Mutating a minibinder against YoeB

The target is YoeB, a putative bacterial mRNA interferase.

Target sequence: MGRNRVPAASPRKRQPPEKRTGATRSGQGAPAKPAALVWADQAWEDYLWFSQNKPALHKRINRLIEEIQQTPYTGIGKPEPLKHELAGYWSRRVDDEHRLVYQVKGSQVLIAQCRFHYKKT

Starting minibinder: QPPDRRRIDKAALARFLAEIARRPGDRRAGDRVPPLVEEFLEENGLDPADLSYEDEIAIYLFIRRELERRR

Structure prediction before any mutation:
């Protein structure tokens, strides 16, 4: 009665989505800011202001940032390059009043501004 | 040259930044970007509704850079 069934330790290396693997983990220790983001001080303060005063816009900014990290120059928010002395910066629309201003340098994204204190409709 | 003159007066901005650089350093409590942007706009008779977003961004970022330098 050989009971020893060799387990089917499927050698398939089947890691489901093989990739999930890859760079996992890295962002798990920093929920407030992903490791690839760099925030100008005023931009960070304004981001927190949105979280306390305009949660829907805060959520929109989060979606824009996720999109930037996946595809820096295309996607939601009508990404546009800025010109002249701002060459190298891009903007995306947060809403009719606010823009997310950012710059991609290597593997990092600098968030330079996300709140416009003086535009009115 | 198109009249689209939503471009800011760069000389005026440069003078404002130089003035900020000479102020006594209460850099934690009084020096913040949004109030200084407002001050620049008022001194120059600029209505924020008439500025392009690029001009407002430029004013904002140049003032921010000056404040960071004063730390």
């Amino acid at each position: 009665m050989g009971r020893n069934r060799v387990p089917a330790a499927s050698p398939r290396k089947r890691q489901p989505p093989e990739k999930r693997t890859g760079a996992t983990r890295s962002g798990q220790g920093a929920p407030a800011k992903p490791a690839a983001l760099v925030w100008a001080d005023q931009a960070w303060e304004d981001y927190l202001w949105f979280s306390q005063n305009k949660p829907a816009l805060h959520k929109r900014i989060n979606r824009l940032i996720e999109e930037i990290q996946q595809t820096p120059y295309t996607g939601i928010g009508k990404p546009e390059p800025l010109k002249h002395e701002l060459a190298g910066y891009w903007s995306r629309r947060v809403d009719d009043e606010h823009r997310l201003v950012y710059q991609v340098k290597g593997s990092q994204v600098l968030i330079a501004q996300c709140r416009f204190h003086y535009k009115k409709t | 040259q198109p009249p689209d003159r939503r471009r800011i007066d760069k000389a005026a901005l440069a003078r404002f930044l130089a003035e900020i650089a000479r102020r006594p350093g209460d850099r934690r409590a009084g020096d913040r970007v949004p109030p200084l942007v407002e001050e620049f706009l008022e001194e120059n008779g600029l209505d924020p509704a008439d500025l392009s977003y690029e001009d407002e961004i430029a004013i904002y970022l140049f003032i921010r850079r000056e404040l960071e330098r004063r730390r």

All structures and binding effects described here are computer predictions, not laboratory measurements.

1. The first design is R32Y/V33E. The binder's loop residue Arg32 forms a salt bridge with target Glu45, and Val33 in helix 2 grazes target Gln42. The pair ranks about level with the start and is not kept. Tyr32 finds no stable partner and Glu33 still only grazes Gln42, so the salt bridge appears dispensable.

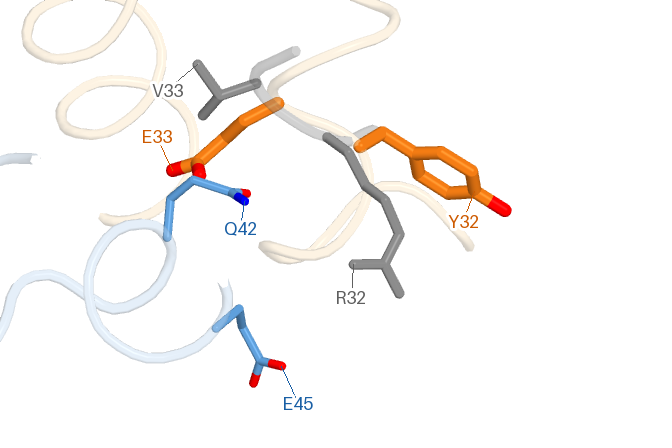
R32Y/V33E beside target Gln42 and Glu45, with old side chains in gray, new ones in orange and target residues in blue. Dashes in these pictures mark polar contacts in a single prediction; the text counts only contacts that most of the models share.

2. P34L replaces a helix 2 proline that rests against target Gln42 and His117 and hydrogen-bonds through its backbone to Tyr118. The mutation is predicted to be harmless but no help, so the starting design stays. Leu34 retains only the His117 contact. A new salt bridge between binder Glu56 and target Lys120 may offset the losses.

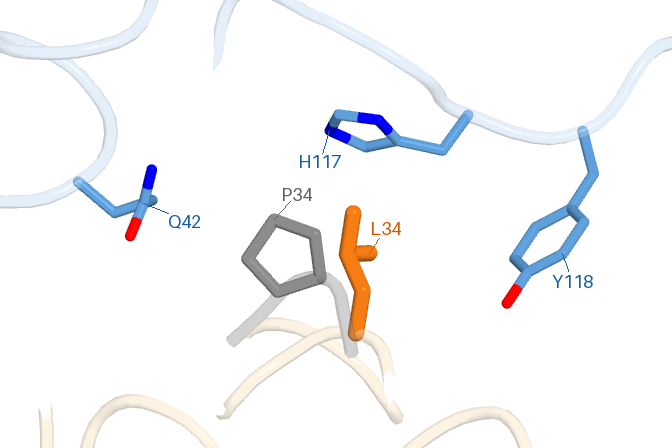
P34L with target Gln42, His117 and Tyr118.

3. K10M changes a helix 1 lysine that just brushes target Glu85. It ranks better and becomes the best design so far. Met10 lies against Glu85, and binder Tyr53 gains contact with target Glu97. Lysine might seem the natural partner for glutamate, but methionine probably fits better along the nonpolar stem of that side chain.

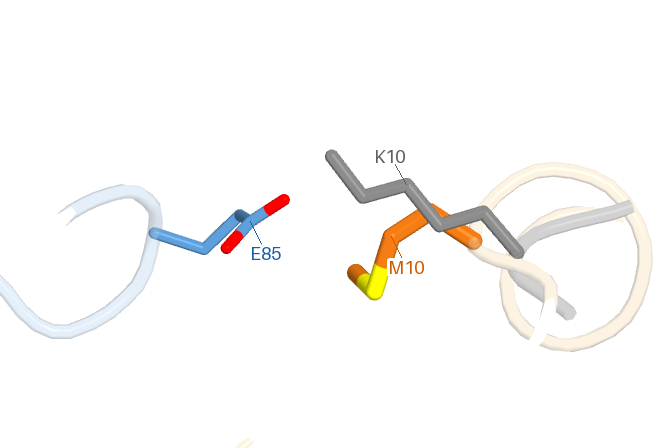
K10M next to target Glu85.

4. P34L/F62Y revisits the proline by target Gln42, His117 and Tyr118, and alters Phe62 in helix 3, which leans on target Glu85. The ranking hardly moves, and neither mutation is kept. Tyr62 adds a hydrogen bond to the Glu85 backbone while Leu34 loses the one to Tyr118. Since P34L alone is neutral in design 2, the added hydroxyl seems to offer little.

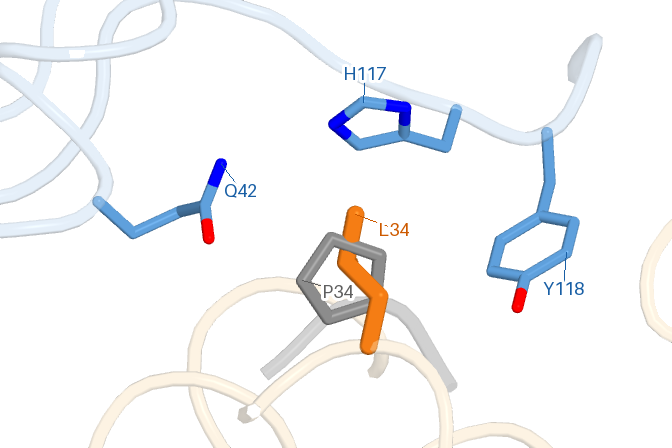
P34L among target Gln42, His117 and Tyr118.

5. Y60Q/R65Y changes helix 3, where Tyr60 touches target Gln42 and Gln113, and Arg65 has no lasting target contact. This design underperforms the best so far in silico. Gln60 keeps only Gln113, Tyr65 finds no partner, and the binder shifts, losing the hydrogen bonds from its Tyr53 to the backbone of target Asp96 and Glu97. The missing ring at position 60 is a plausible cause, though R65Y could contribute.

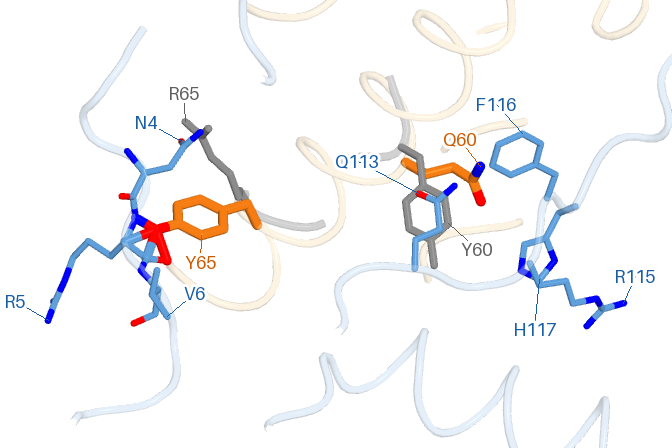
Y60Q/R65Y with target residues including Gln113, Arg115, Phe116 and His117.

6. G30V/R64Q pairs a loop glycine that has no steady target contact with a helix 3 arginine that touches target Ala40 and hydrogen-bonds to Tyr89. The combination is predicted to be helpful, and both mutations carry forward. Gln64 stays against Ala40 and bonds to the backbone of target Ala112, while binder Glu68 reaches the backbone of target Asp41. A shorter, neutral amide may suit this exposed backbone, although Val30, still without a partner, could help by shaping the loop.

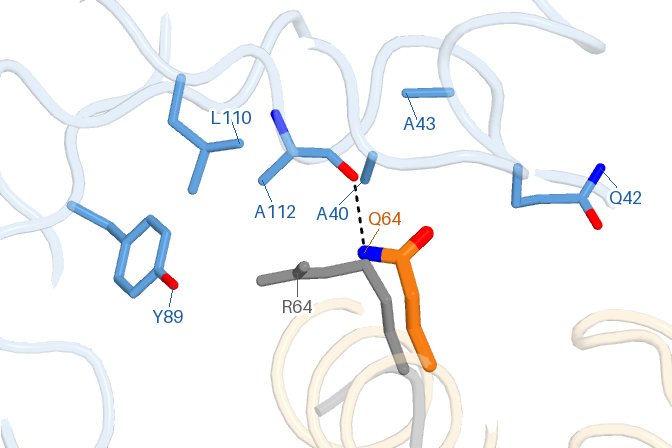
R64Q with target residues including Ala40, Tyr89 and Ala112.

7. In V33H/L61M, the valine being replaced sits against target Gln42, and the helix 3 leucine against target Tyr89 and Ala112. The result ranks far worse. Both new residues keep those partners, and Met61 even adds target Leu86, but binder Arg32, Pro34 and Ile57 lose target Glu45, His117 and Leu82, respectively. The new shapes may disturb the surrounding fit, with neither mutation clearly to blame.

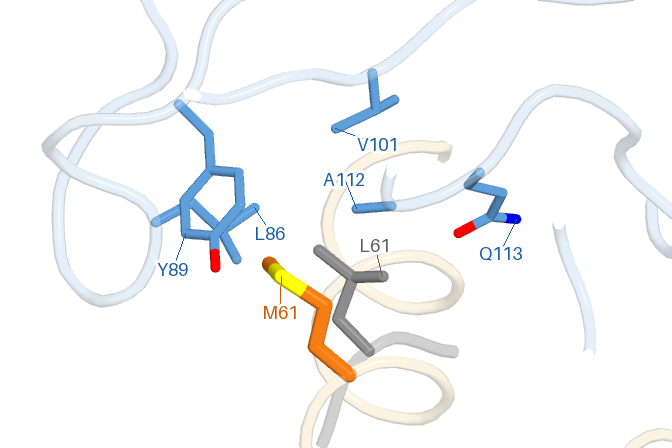
L61M amid target Leu86, Tyr89, Val101, Ala112 and Gln113.

8. E38G removes a helix 2 side chain that makes no consistent contact with the target. It is predicted to be harmless, without a gain, and is set aside. Gly38 skims target Tyr118, and binder Leu41 now meets that ring. The glutamate apparently contributes little to the interface.

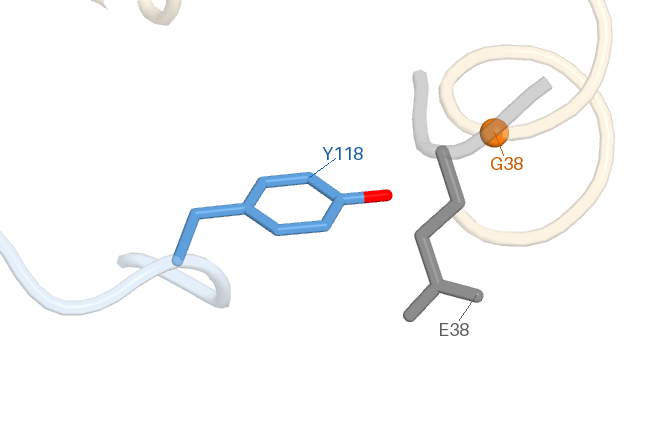
E38G near target Tyr118.

9. V37R changes the neighboring helix 2 residue, which lies against target Tyr118. The design underperforms badly in silico. The binder cannot be placed with confidence, so there are no new contacts to interpret. A long, charged arginine probably fits poorly where a compact hydrophobic side chain meets the ring.

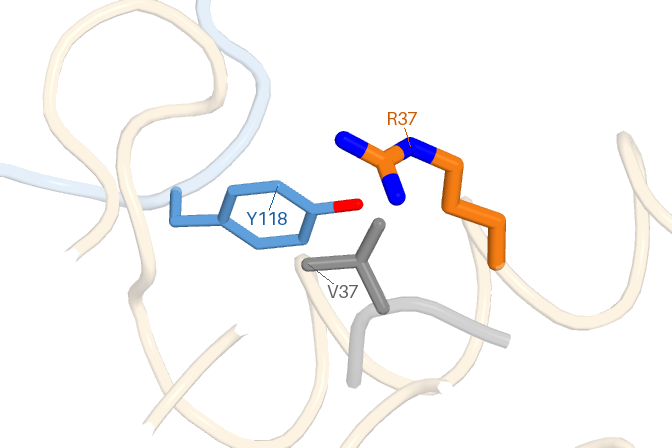
V37R overlaid on the earlier design's pose, beside target Tyr118.

10. R32E/Y60A alters the arginine paired with target Glu45 and the tyrosine that touches target Gln42 and Gln113 and hydrogen-bonds to Asp46. This is predicted to be very harmful. Glu32 has no partner, Ala60 scarcely reaches Gln113, and binder Leu61 and Gln64 both lose their hold on target Ala112. Design 1 tolerates losing the salt bridge, which points toward the gap left by Tyr60, but repulsion between Glu32 and Glu45 may matter too.

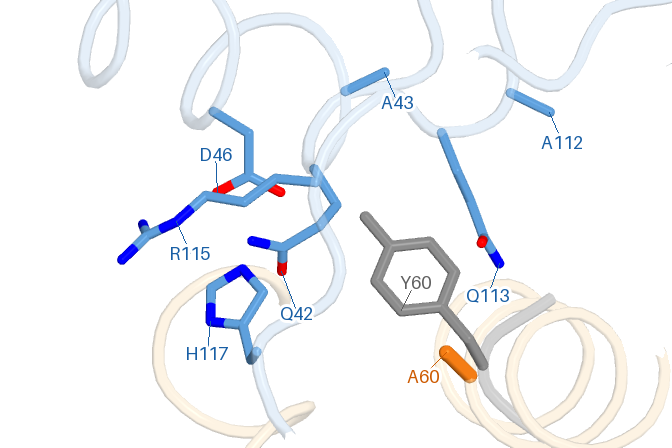
Y60A with target residues including Gln42, Asp46 and Gln113.

11. E56R/I57R falls in helix 3. Glu56 touches target Phe116, and Ile57 nestles among target Leu82, Leu86, Val101 and Phe116. The pair ranks far below the best design so far, and no reliable binding position emerges. Burying a charge in that hydrophobic patch is likely costly, as is placing one near the target's lysine-bearing tail, but the effects cannot be separated.

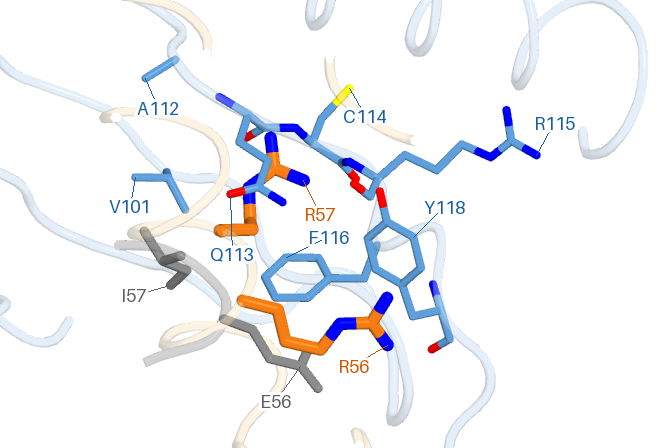
E56R/I57R overlaid on the earlier design's pose, with target residues including Val101, Phe116 and Tyr118.

12. Y60H changes only the tyrosine that contacts target Gln42, Asp46 and Gln113. It ranks far worse. His60 touches target Gln113, Phe116, His117 and Tyr118 and bonds to the His117 backbone, yet gives up Gln42 and Asp46. Binder Arg32, Tyr53 and Leu61 also lose contacts. Tyrosine's length and hydroxyl seem to span this site in a way that histidine, glutamine and alanine cannot.

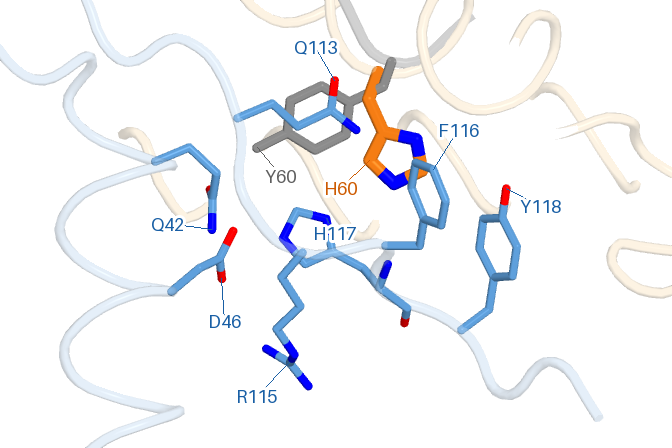
Y60H with target residues including Gln42, Asp46, Gln113 and His117.

13. E68R reverses the charge of a helix 3 glutamate that hydrogen-bonds to the backbone of target Asp41 while sitting near its negative side chain. The ranking is essentially unchanged, so Glu68 stays. Arg68 forms no lasting contact with the target. Relief from repulsion may simply balance the lost hydrogen bond.

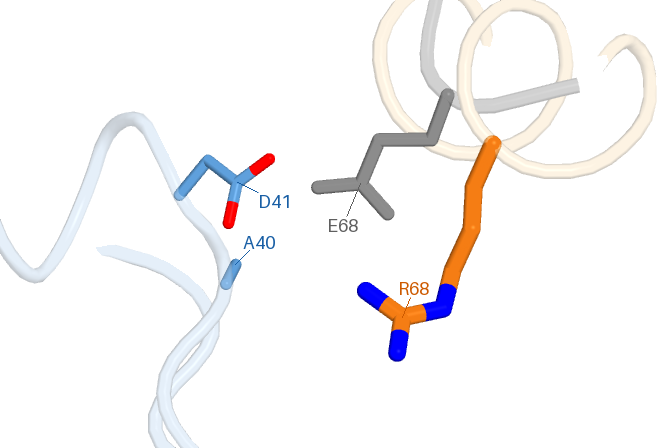
E68R beside target Ala40 and Asp41.

14. E56F puts an aromatic ring in place of the glutamate lying against target Phe116. In silico, it underperforms by a wide margin. The binder adopts a different pose, with Phe56 against target Glu85 and Leu86 instead. This suggests that glutamate helps set the binder's orientation, perhaps through attraction to the lysines in the target's tail.

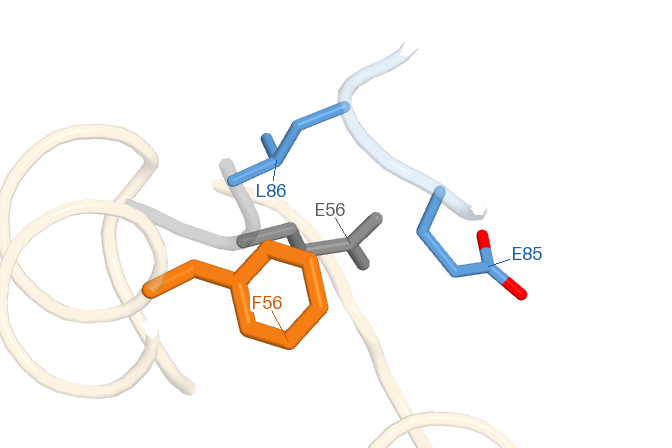
E56F with target Glu85 and Leu86, the old binder overlaid on the new pose.

15. E38W/Q64N enlarges Glu38, which has no stable target partner, and shortens Gln64, which touches target Ala40 and bonds to the Ala112 backbone. The pair is predicted to be strongly harmful, and the binder has no dependable placement. Asparagine may fall short of the backbone, or tryptophan may crowd target Tyr118, but there are no contacts to settle the question.

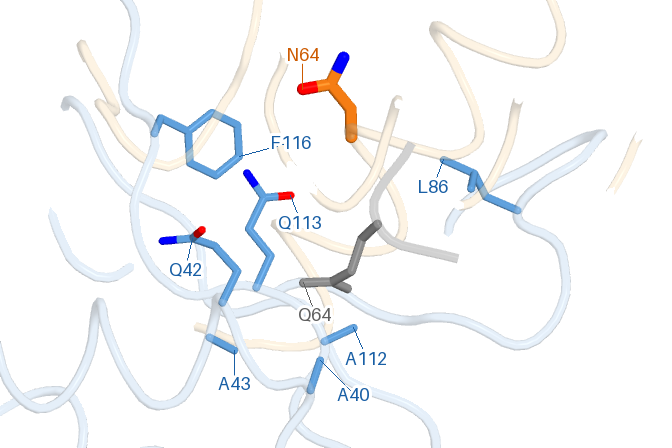
Q64N overlaid on the earlier design's pose, with target residues including Ala40, Gln42, Ala43 and Ala112.

16. A49E/A58L replaces a loop alanine that grazes target Thr121 and a helix 3 alanine that touches target Leu86. It ranks about even with the best design so far and is not adopted. Leu58 covers target Glu85 as well as Leu86, whereas Glu49 only brushes target Lys119 and Thr121. There seems to be room for leucine, though the extra contact brings no net benefit here.

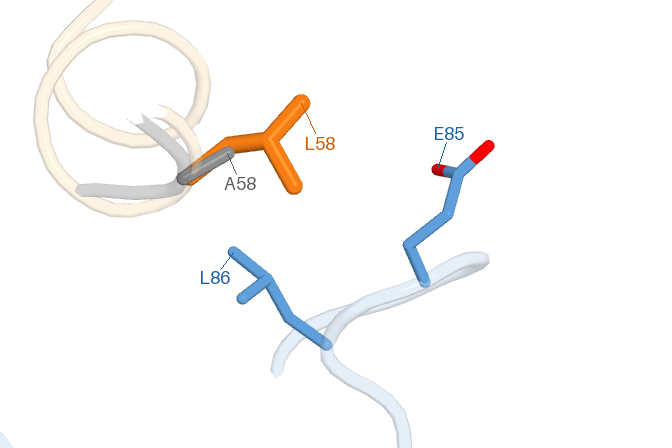
A58L against target Glu85 and Leu86.

17. G25S/A58L changes the same alanine by target Leu86, this time with a loop glycine that lacks steady target contact. It outperforms the best design so far in silico, and both mutations are kept. Leu58 again meets Glu85 and Leu86, and Ser25 has no partner. Elsewhere, binder Val33 and Glu56 gain hydrogen bonds to target Gln42 and His117, and binder Leu41 meets target Tyr118. Given design 16, either serine helps indirectly or A49E masks a benefit from leucine.

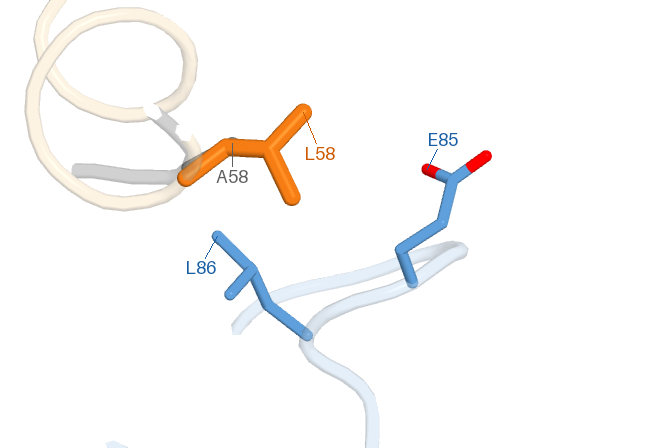
A58L with target Glu85 and Leu86.

18. E38G/L41F changes helix 2 around target Tyr118, which Glu38 now grazes and Leu41 rests against. The design ranks worse. Gly38 makes a backbone hydrogen bond to Tyr118, Phe41 keeps contact with it, and binder Val30 gains target Asp41, Gln42 and Glu45. However, the hydrogen bonds gained in design 17 disappear. Since E38G alone is neutral in design 8, the bulkier ring or the combination probably unsettles the fit.

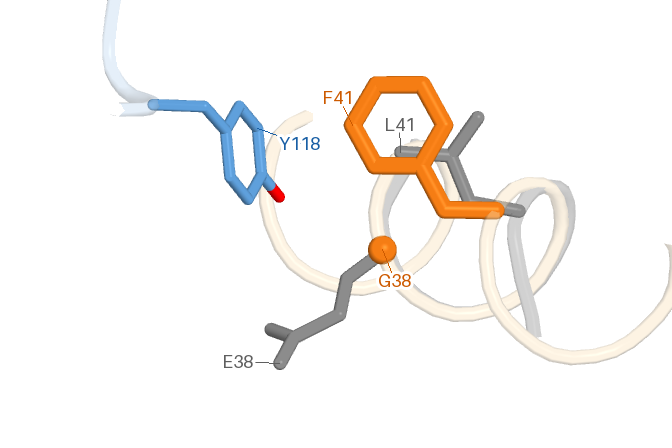
E38G/L41F around target Tyr118.

19. E56K/L61I returns to helix 3. Glu56 now touches target Phe116 and Tyr118, bonds to the His117 backbone and forms a salt bridge with Lys120, while Leu61 sits against target Tyr89 and Ala112. The pair is predicted to be very harmful. The binder shifts, taking Lys56 to target Leu86 and Ile61 to target Arg99, Val101 and Phe116. Repulsion from Lys120 is a likely factor, though the branched isoleucine may also fit poorly.

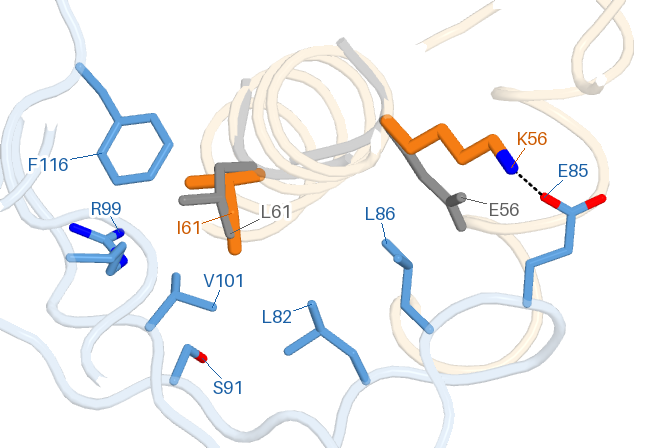
E56K/L61I with target residues including Leu86, Arg99, Val101 and Phe116, the old binder overlaid on the new pose.

The best design overall is design 17. It carries K10M/G25S/G30V/A58L/R64Q, ranks far better than the start and has a confidently predicted interface.

Final sequence: QPPDRRRIDMAALARFLAEIARRPSDRRAVDRVPPLVEEFLEENGLDPADLSYEDEILIYLFIQRELERRR

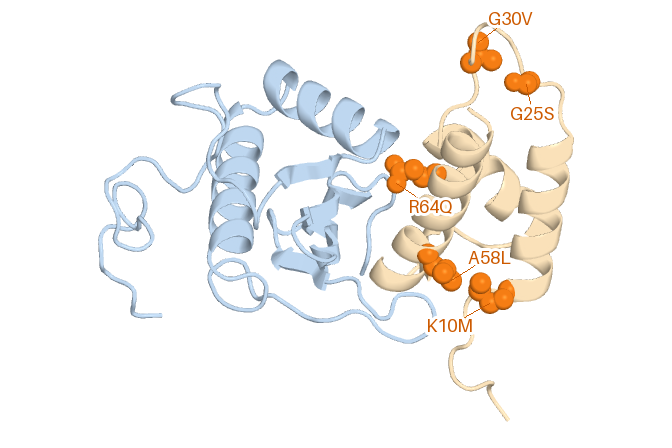
The final complex, with the target in pale blue, the binder in pale orange and side chains that differ from the start as orange spheres.

The predictions favor a binder whose helix 3 carries the interface. Hydrophobic side chains suit its middle: Ile57 among target Leu82, Leu86, Val101 and Phe116, Leu58 beside target Glu85 and Leu86, and Leu61 against target Tyr89 and Ala112. Polar groups with the appropriate reach surround them. Single mutations make the clearest case for Tyr60, which bonds to target Asp46, and Glu56, which engages the target's tail from Phe116 to Lys120. Binder Tyr53, never mutated here, and Gln64 add hydrogen bonds to the target's backbone.

At the edges, the predictions favor moderately sized hydrophobic residues: Met10 by target Glu85, and Val37 and Leu41 near target Tyr118. Binder positions 34, 49, 62 and 68 tolerate the substitutions tried. The changes to avoid are a smaller side chain at 60, phenylalanine at 56 and arginine at 37. On the less certain evidence of paired mutations, it is also best to keep positive charge away from 56 and 57, leave leucine at 61 and avoid shortening Gln64.